Interviewer: The target is a bacterial protein predicted to be a metal-dependent enzyme of the double-stranded beta helix superfamily.

Target sequence: MTPAPAMHHTPLLAELVSAVRDVVCLERSPAESARLVAGQLEPFLSRPNLLPAEYRAGDPERYRQHIVHAEPDGSFSVVALVWQPGQQTPIHDHVAWCVTGVYEGAETERRYELRGEGATARLVPAADVVNGPGTACGFAPPGDIHLVRNAEESTVISIHVYGADISKLGTSVRRLYDLPVAES

Starting minibinder: SPYTDEELRKLNELIMDVWFALGAALASGKISPEDEKEANRELAKIFAVREKDPKAREKALKLAEKYGLKV

Modelled complex:
Amino acid sequence: MTPAPAMHHTPLLAELVSAVRDVVCLERSPAESARLVAGQLEPFLSRPNLLPAEYRAGDPERYRQHIVHAEPDGSFSVVALVWQPGQQTPIHDHVAWCVTGVYEGAETERRYELRGEGATARLVPAADVVNGPGTACGFAPPGDIHLVRNAEESTVISIHVYGADISKLGTSVRRLYDLPVAES
Amino acid sequence: SPYTDEELRKLNELIMDVWFALGAALASGKISPEDEKEANRELAKIFAVREKDPKAREKALKLAEKYGLKV
Repeated sequence: MTPAPAMHHTPLLAELVSAVRDVVCLERSPAESARLVAGQLEPFLSRPNLLPAEYRAGDPERYRQHIVHAEPDGSFSVVALVWQPGQQTPIHDHVAWCVTGVYEGAETERRYELRGEGATARLVPAADVVNGPGTACGFAPPGDIHLVRNAEESTVISIHVYGADISKLGTSVRRLYDLPVAES
Repeated sequence: SPYTDEELRKLNELIMDVWFALGAALASGKISPEDEKEANRELAKIFAVREKDPKAREKALKLAEKYGLKV
């Protein structure tokens, strides 16, 4: 009998999913859930053979997003993202809490604050972070506006956990920002 | 909403495919920074109102075609 939540995961991916489920089931605040999930994800980021080859495939024309797991009750999803050199997101924020973990390479992240209202609204850079392999970071709305980029000359692979069912929503993005960016 | 849940999911996936293709085009030099900025502005507007716009899919596809993006 195949367990309902275990789809076709390798044993190591099944362990990761189980570890994430254990903290998500605690039903903490979004910010605390992100922090706890980041802690569960981090030990797996240095494990060889965590991701089978199908989840490591990239595309020179666009980034690739591979849904590794969608929890049946919709409480979280695990996604592998493959970034070719120079690929980046627009500036965006999220529908739910998010954890980003770097499996291969390093990601550059710029974080923003939204300032002003209406016609005066603008984005202010708040932080620049280089997330190296083996690191995980959790965050939750509000205040989760960022851009992520592969500034490396080789493929970067990251693993994200979202507090939502991405297989049903099709995206983790709440808003794509097109606002002036102020000098800090 | 003009969309079923499944249609909205596919619309969201398409729009994400377009904006990532746009980022890749910028990175490879296939599109100028000025064109990328304008395309991002157009895409952000499409995304913001997509749930209530029955033509959002058509607009996203036309945007991709305008900038030579493969989706």

Designer: Every structure and binding outcome here is computed rather than measured.

Interviewer: What do Ala21Val and Ala27Met in the binder do to target engagement?

Designer: They probably weaken it. Both lie in the binder's first helix. Ala21 only grazes the target's Glu61 and Arg62, whereas valine rests against Arg62. Methionine meets the target's Gly86, as Ala27 does. These contacts don't explain the decline, and the starting design stays.

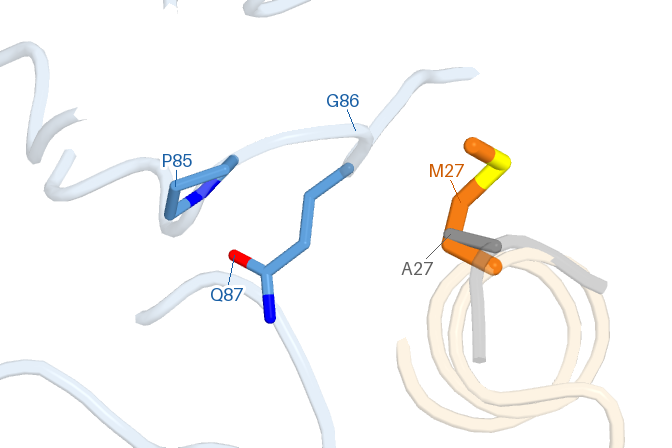
Ala27Met beside the target's Pro85, Gly86 and Gln87, with the old side chain gray, the new one orange and target residues blue. Here and below, any dashes link polar atoms that lie close in one sampled model; the text follows the consensus of the predictions, so the two can differ.

Interviewer: Would Glu13Leu strengthen the binder's grip?

Designer: No, the predicted grip weakens. Both side chains lie against the target's Gly170. Glycine offers leucine little to bury itself against, so a polar residue may suit this first-helix position better.

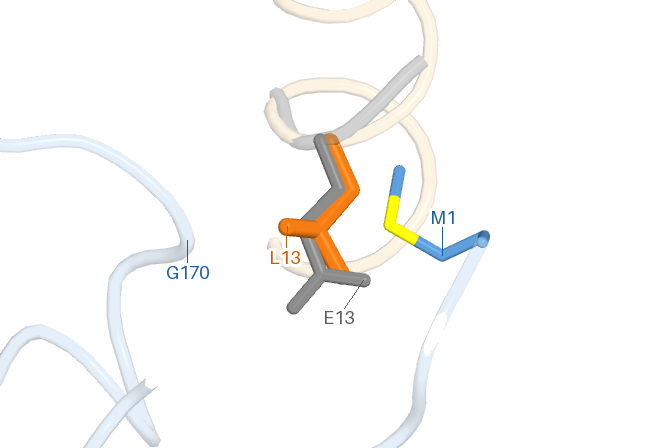
Glu13Leu with the target's Met1 and Gly170.

Interviewer: Are Asn12Ala and Ala21Lys bad news for binding?

Designer: Yes, the prediction is worse. The binder's Asn12 hydrogen-bonds to the backbone of the target's Leu169 and touches Gly170 and Thr171. Alanine keeps only Thr171, while Lys21 just brushes the target's Glu61. The binder shifts, and its Met16 leaves the target's Thr171 and Val173 for Pro90. The lost hydrogen bond is a plausible cause, though lysine may contribute.

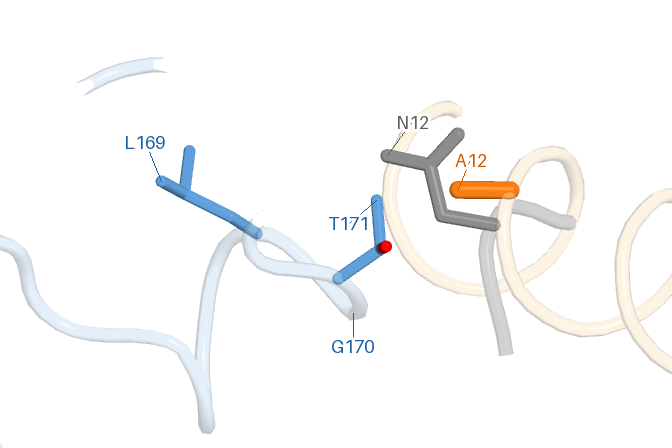
Asn12Ala with the target's Leu169, Gly170 and Thr171.

Interviewer: What do you predict for Ala44Arg?

Designer: Probably much weaker engagement. Ala44, in the binder's second helix, sits against the target's Leu176. With arginine, the binder has no reliable placement. I infer that a long, charged side chain fits poorly on this hydrophobic spot.

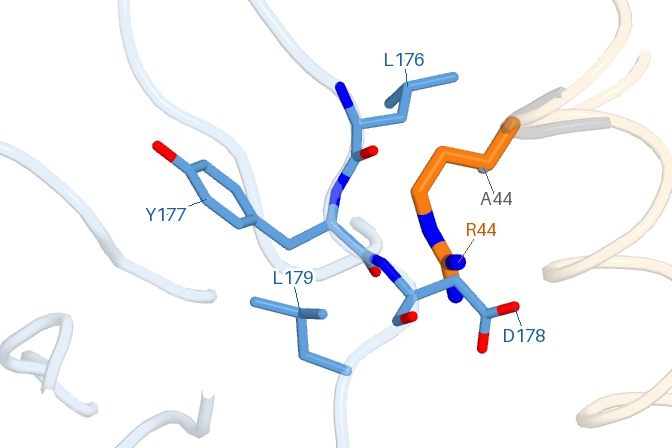
Ala44Arg laid onto the earlier design's pose, near the target's Leu176, Tyr177 and Asp178.

Interviewer: Would Phe20Glu with Leu43Val tighten the grip?

Designer: No, the modelled grip is far weaker. The binder's Phe20 rests on the target's Tyr63. Glutamate keeps that contact, adds a hydrogen bond to it and reaches the target's Arg62. In the second helix, however, valine hardly reaches the target's Leu176, which Leu43 covers. Losing the ring or shortening the leucine could each outweigh the new bond.

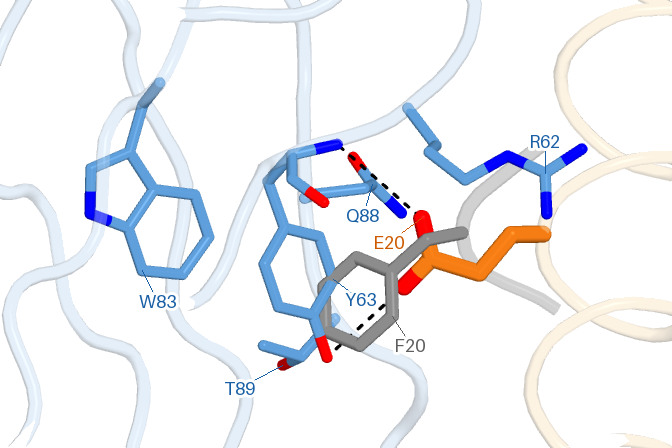
Phe20Glu with the target's Arg62, Tyr63, Trp83, Gln88 and Thr89.

Interviewer: Are Asp17Arg and Ala21Leu bad news?

Designer: Yes, predicted binding falls. The binder's Asp17 skims the target's Arg62, so arginine there brings positive charges close together. Leu21 only brushes the target's Glu61. The pose moves, and the binder's Ala24 and Ala27 lose the target's Glu61 and Gly86, respectively. Repulsion is a reasonable suspect, but it isn't separated from the leucine's effect.

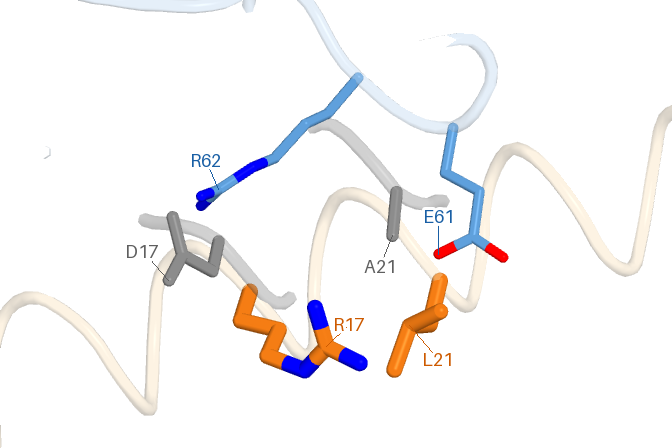
Asp17Arg and Ala21Leu with the target's Glu61 and Arg62.

Interviewer: How should Arg9Trp with Trp19Asn affect engagement?

Designer: It probably becomes much weaker, and no dependable pose emerges. The binder's Arg9 normally lies along the target's Lys168 and Leu169, while its Trp19 spans the target's Thr89, Pro90, Val173 and Leu176. Small, polar asparagine seems unlikely to replace that broad ring, although the tryptophan at position 9 could also be responsible.

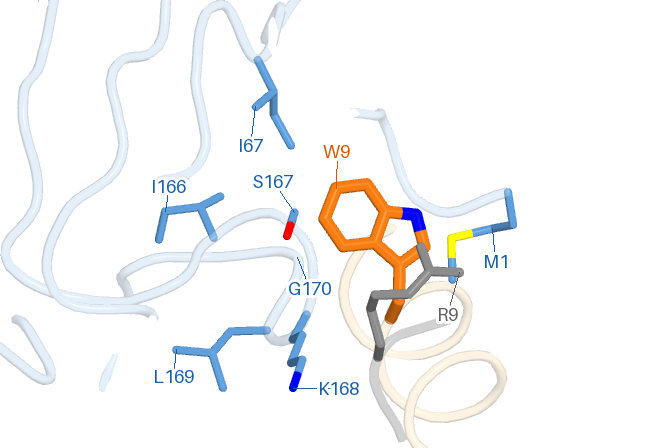
Arg9Trp with the target's Ser167, Lys168, Leu169 and Gly170.

Interviewer: Would Arg41Trp and Phe47Glu strengthen the hold?

Designer: No, the computed hold is far weaker, with no trustworthy arrangement of the complex. In the binder's second helix, Arg41 contacts the target's Asp178, and Phe47 covers the target's Thr171, Val173 and Leu176. The pair removes a positive charge beside an acid and puts a negative one on a largely hydrophobic surface. Either could be costly.

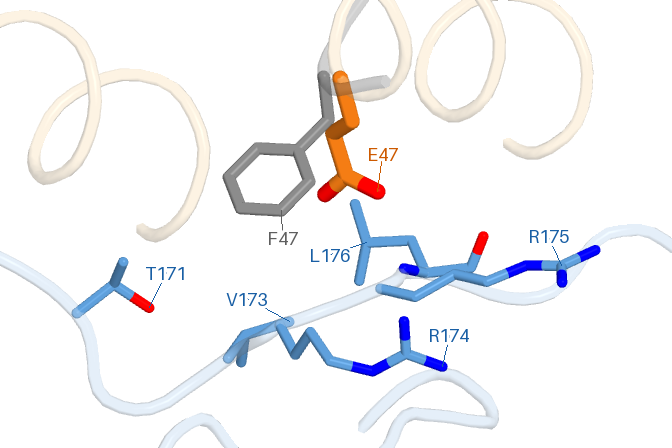
Phe47Glu laid onto the earlier design's pose, near the target's Thr171, Val173 and Leu176.

Interviewer: Is Ala21Val on its own bad news?

Designer: Yes, very bad in the prediction. Like alanine, valine makes only glancing contact with the target's Glu61 and Arg62, so the contacts give no explanation. Valine suits helices less well than alanine, but that wouldn't tell us why it does worse alone than alongside Ala27Met.

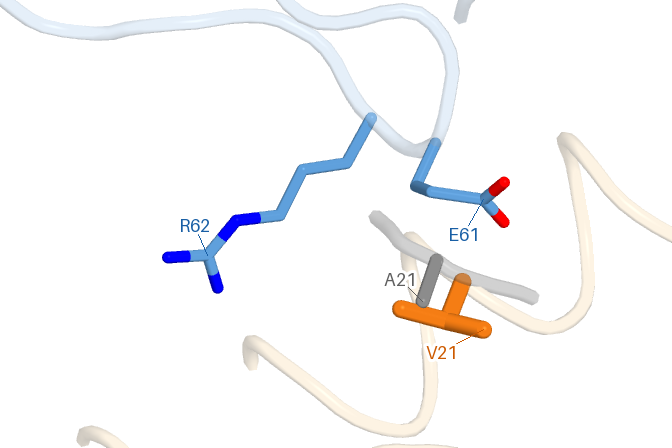
Ala21Val with the target's Glu61 and Arg62.

Interviewer: What is the forecast for Asn40Tyr with Val71Asp?

Designer: Probably much weaker engagement. In the second helix, Asn40 skims the target's Pro90, and tyrosine instead skims Asp178. The binder's terminal Val71 grazes the target's Arg62, while aspartate finds no lasting partner. The salt bridge between the binder's Lys30 and the target's Glu61 also disappears, which may explain part of the loss.

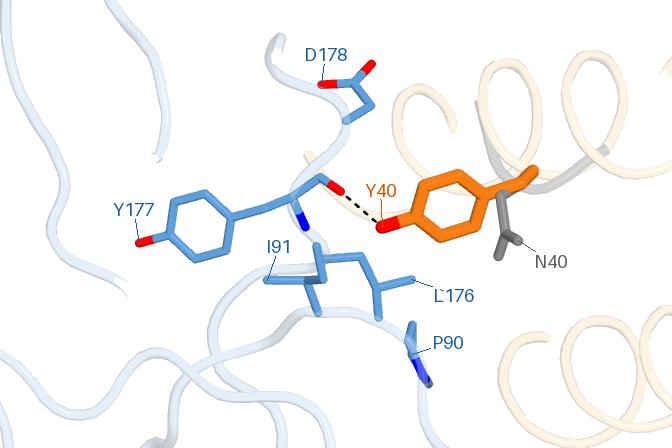
Asn40Tyr with the target's Pro90, Leu176 and Asp178.

Interviewer: Would Asn12His improve the grip?

Designer: No, it is expected to weaken it. Histidine preserves the hydrogen bond to the target's Leu169 backbone and the contacts with Gly170 and Thr171. The cause isn't visible in the contacts, so keeping that bond is apparently not enough to match asparagine.

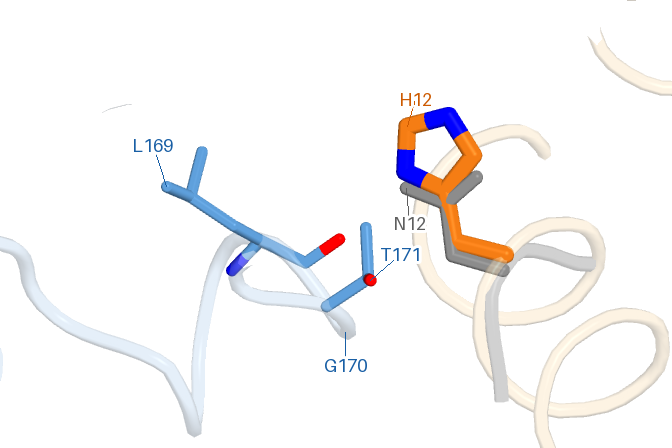
Asn12His with the target's Leu169, Gly170 and Thr171.

Interviewer: Is Leu43Phe bad news for binding?

Designer: Yes, the predicted loss is large. Although bigger than leucine, phenylalanine makes scant contact with the target's Leu176, and the binder's nearby Phe47 loses the target's Thr171. This suggests that shape matters here as well as hydrophobicity.

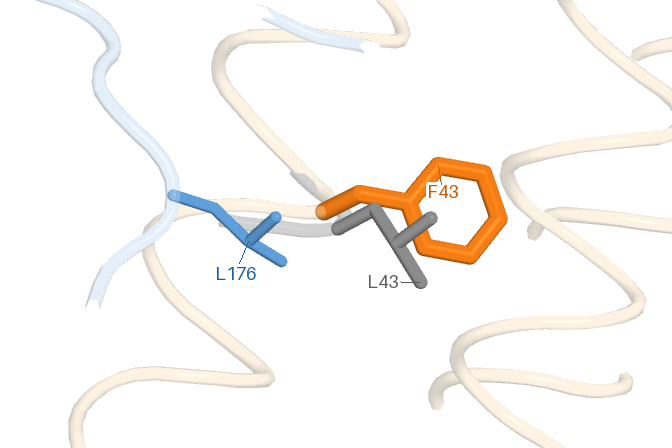
Leu43Phe with the target's Leu176.

Interviewer: What would you expect from Asn12Val?

Designer: Probably much weaker engagement. Valine's side chain cannot hydrogen-bond to the target's Leu169, and it retains only Thr171. The binder shifts, with its Glu13 leaving the target's Gly170 and its Met16 moving from the target's Thr171 and Val173 to Pro90. The alanine variant also shifts, whereas histidine holds its place, so the bond may help position the first helix.

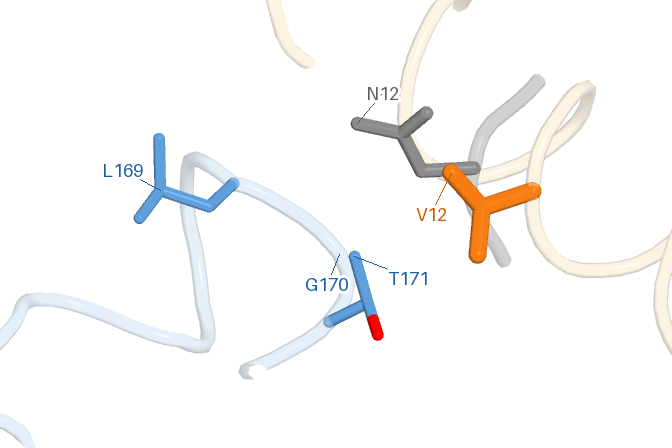
Asn12Val with the target's Leu169, Gly170 and Thr171.

Interviewer: Would Arg9Trp and Ala44Leu make the grip firmer?

Designer: No, the predicted grip is far weaker, and the binder's position becomes uncertain. The substitutions replace Arg9, against the target's Lys168 and Leu169, and Ala44, against its Leu176. Like arginine, leucine may be too large for position 44, but tryptophan at position 9 clouds that reading.

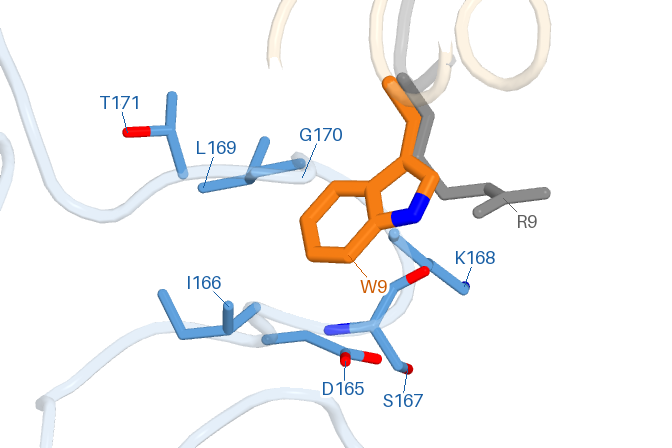
Arg9Trp laid onto the earlier design's pose, near the target's Lys168, Leu169 and Gly170.

Interviewer: Do Arg41Glu and Leu43Phe spell trouble?

Designer: Yes, predicted binding drops sharply, leaving no credible pose. Glutamate puts an acid where Arg41 meets the target's Asp178, which could cause repulsion. But Leu43Phe, beside the target's Leu176, is already very damaging alone, so the charge reversal's share is unclear. The starting design remains the best design so far.

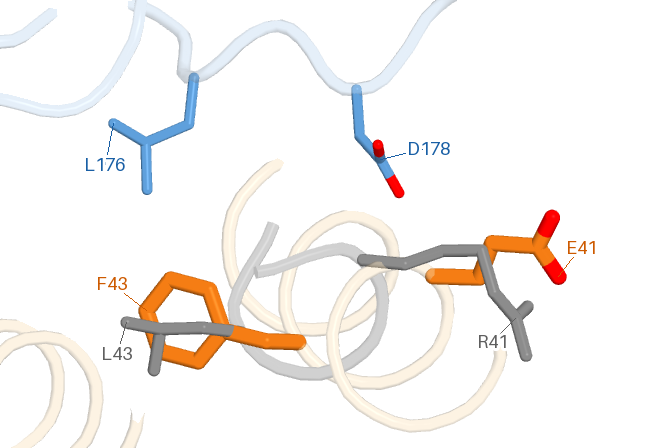
Arg41Glu and Leu43Phe with the target's Leu176 and Asp178.

Interviewer: What do you predict for Met16Thr with Asp17Gln?

Designer: Probably stronger engagement. Met16 lies on the target's Thr171 and Val173, while the shorter threonine only brushes Gly170 and Thr171. Glutamine turns Asp17's faint contact with the target's Arg62 into a hydrogen bond, perhaps through its longer reach. The binder's Trp19 gives up the target's Thr89 but hydrogen-bonds to Tyr63, and the binder's Leu26 meets the target's Gln88. These gains may outweigh the lost packing, though neither substitution can take sole credit. Both carry forward in the best design so far.

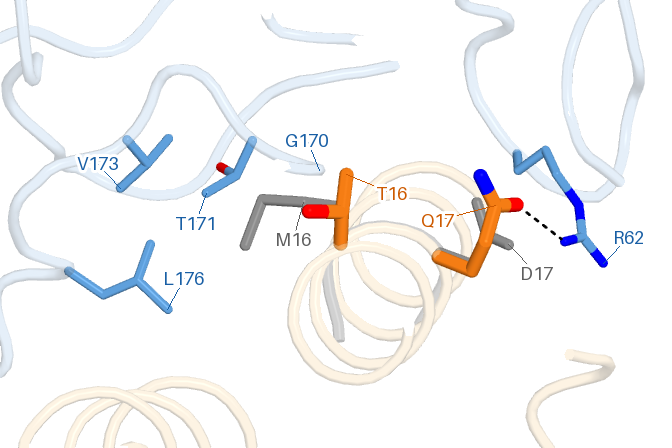
Met16Thr and Asp17Gln with the target's Arg62, Gly170, Thr171 and Val173.

Interviewer: Would Leu43Pro and Phe47Tyr strengthen that design's grip?

Designer: No, it is predicted to be far weaker, with no convincing placement on the target. Leu43 and Phe47 both cover the target's Leu176, and Phe47 also reaches Val173. Proline tends to disrupt helices, while tyrosine brings a hydroxyl to a hydrophobic patch. I suspect proline more, but the pair can't settle that, and neither is kept.

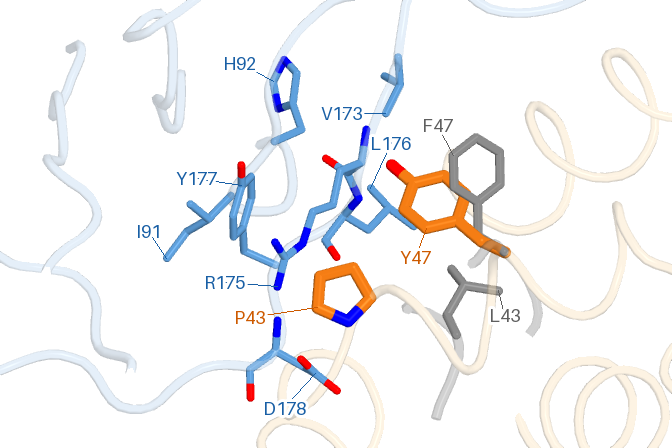
Phe47Tyr and Leu43Pro laid onto the earlier design's pose, near the target's Val173, Arg175 and Leu176.

Interviewer: Is Phe20His bad news for binding?

Designer: No, the prediction is good news. In the best design so far, Phe20 rests against the target's Tyr63 and Gln65. Histidine keeps both contacts and adds a hydrogen bond to the Tyr63 backbone. It seems to help by supplying a polar group while retaining a flat ring, so it is kept.

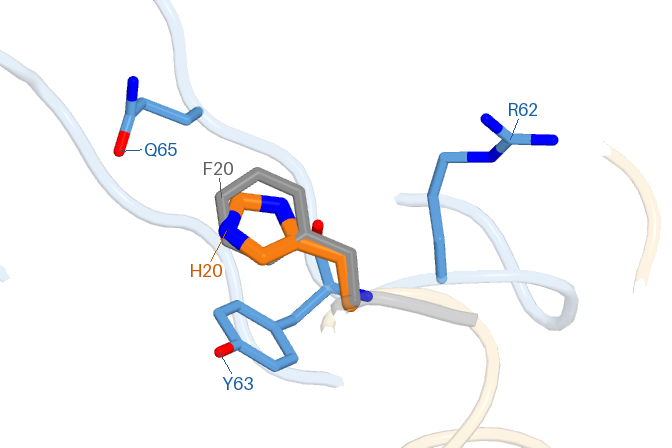
Phe20His with the target's Arg62, Tyr63 and Gln65.

Interviewer: Which design comes out best overall?

Designer: The one carrying Met16Thr, Asp17Gln and Phe20His. Its predicted binding is far better than the starting design's, and its interface is modelled with confidence.

Final sequence: SPYTDEELRKLNELITQVWHALGAALASGKISPEDEKEANRELAKIFAVREKDPKAREKALKLAEKYGLKV

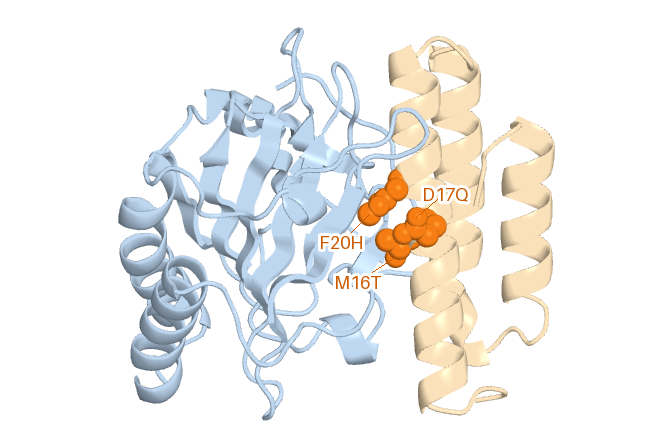
The whole final complex, with the target pale blue, the binder pale orange and side chains that differ from the start as orange spheres.

Interviewer: What does this target want from a binder?

Designer: The predictions favor close hydrophobic packing around the target's Val173 and Leu176, supplied by the binder's Trp19, Leu43, Ala44 and Phe47. That points to large rings at positions 19 and 47, leucine at 43 and a small residue at 44. The evidence is most direct for 43 and 44, since 19 and 47 change only in pairs.

Around that patch, they favor well-placed hydrogen bonds: the binder's Asn12 to the target's Leu169 backbone, Gln17 to Arg62, Trp19 to Tyr63, and His20 to the Tyr63 backbone. Gln17 comes with the smaller Thr16. At the edges, the favored design keeps its Arg9 along the target's Lys168 and Leu169, its Glu13 by Gly170, its Lys30 paired with Glu61 and its Arg41 beside Asp178.

They disfavor alanine, valine or histidine at binder position 12, leucine at 13, phenylalanine at 43 and arginine at 44, and every candidate that enlarges Ala21 fares worse. Like charges facing the target's Arg62 or Asp178, and proline within the second helix, also look worth avoiding, though that evidence comes only from paired substitutions.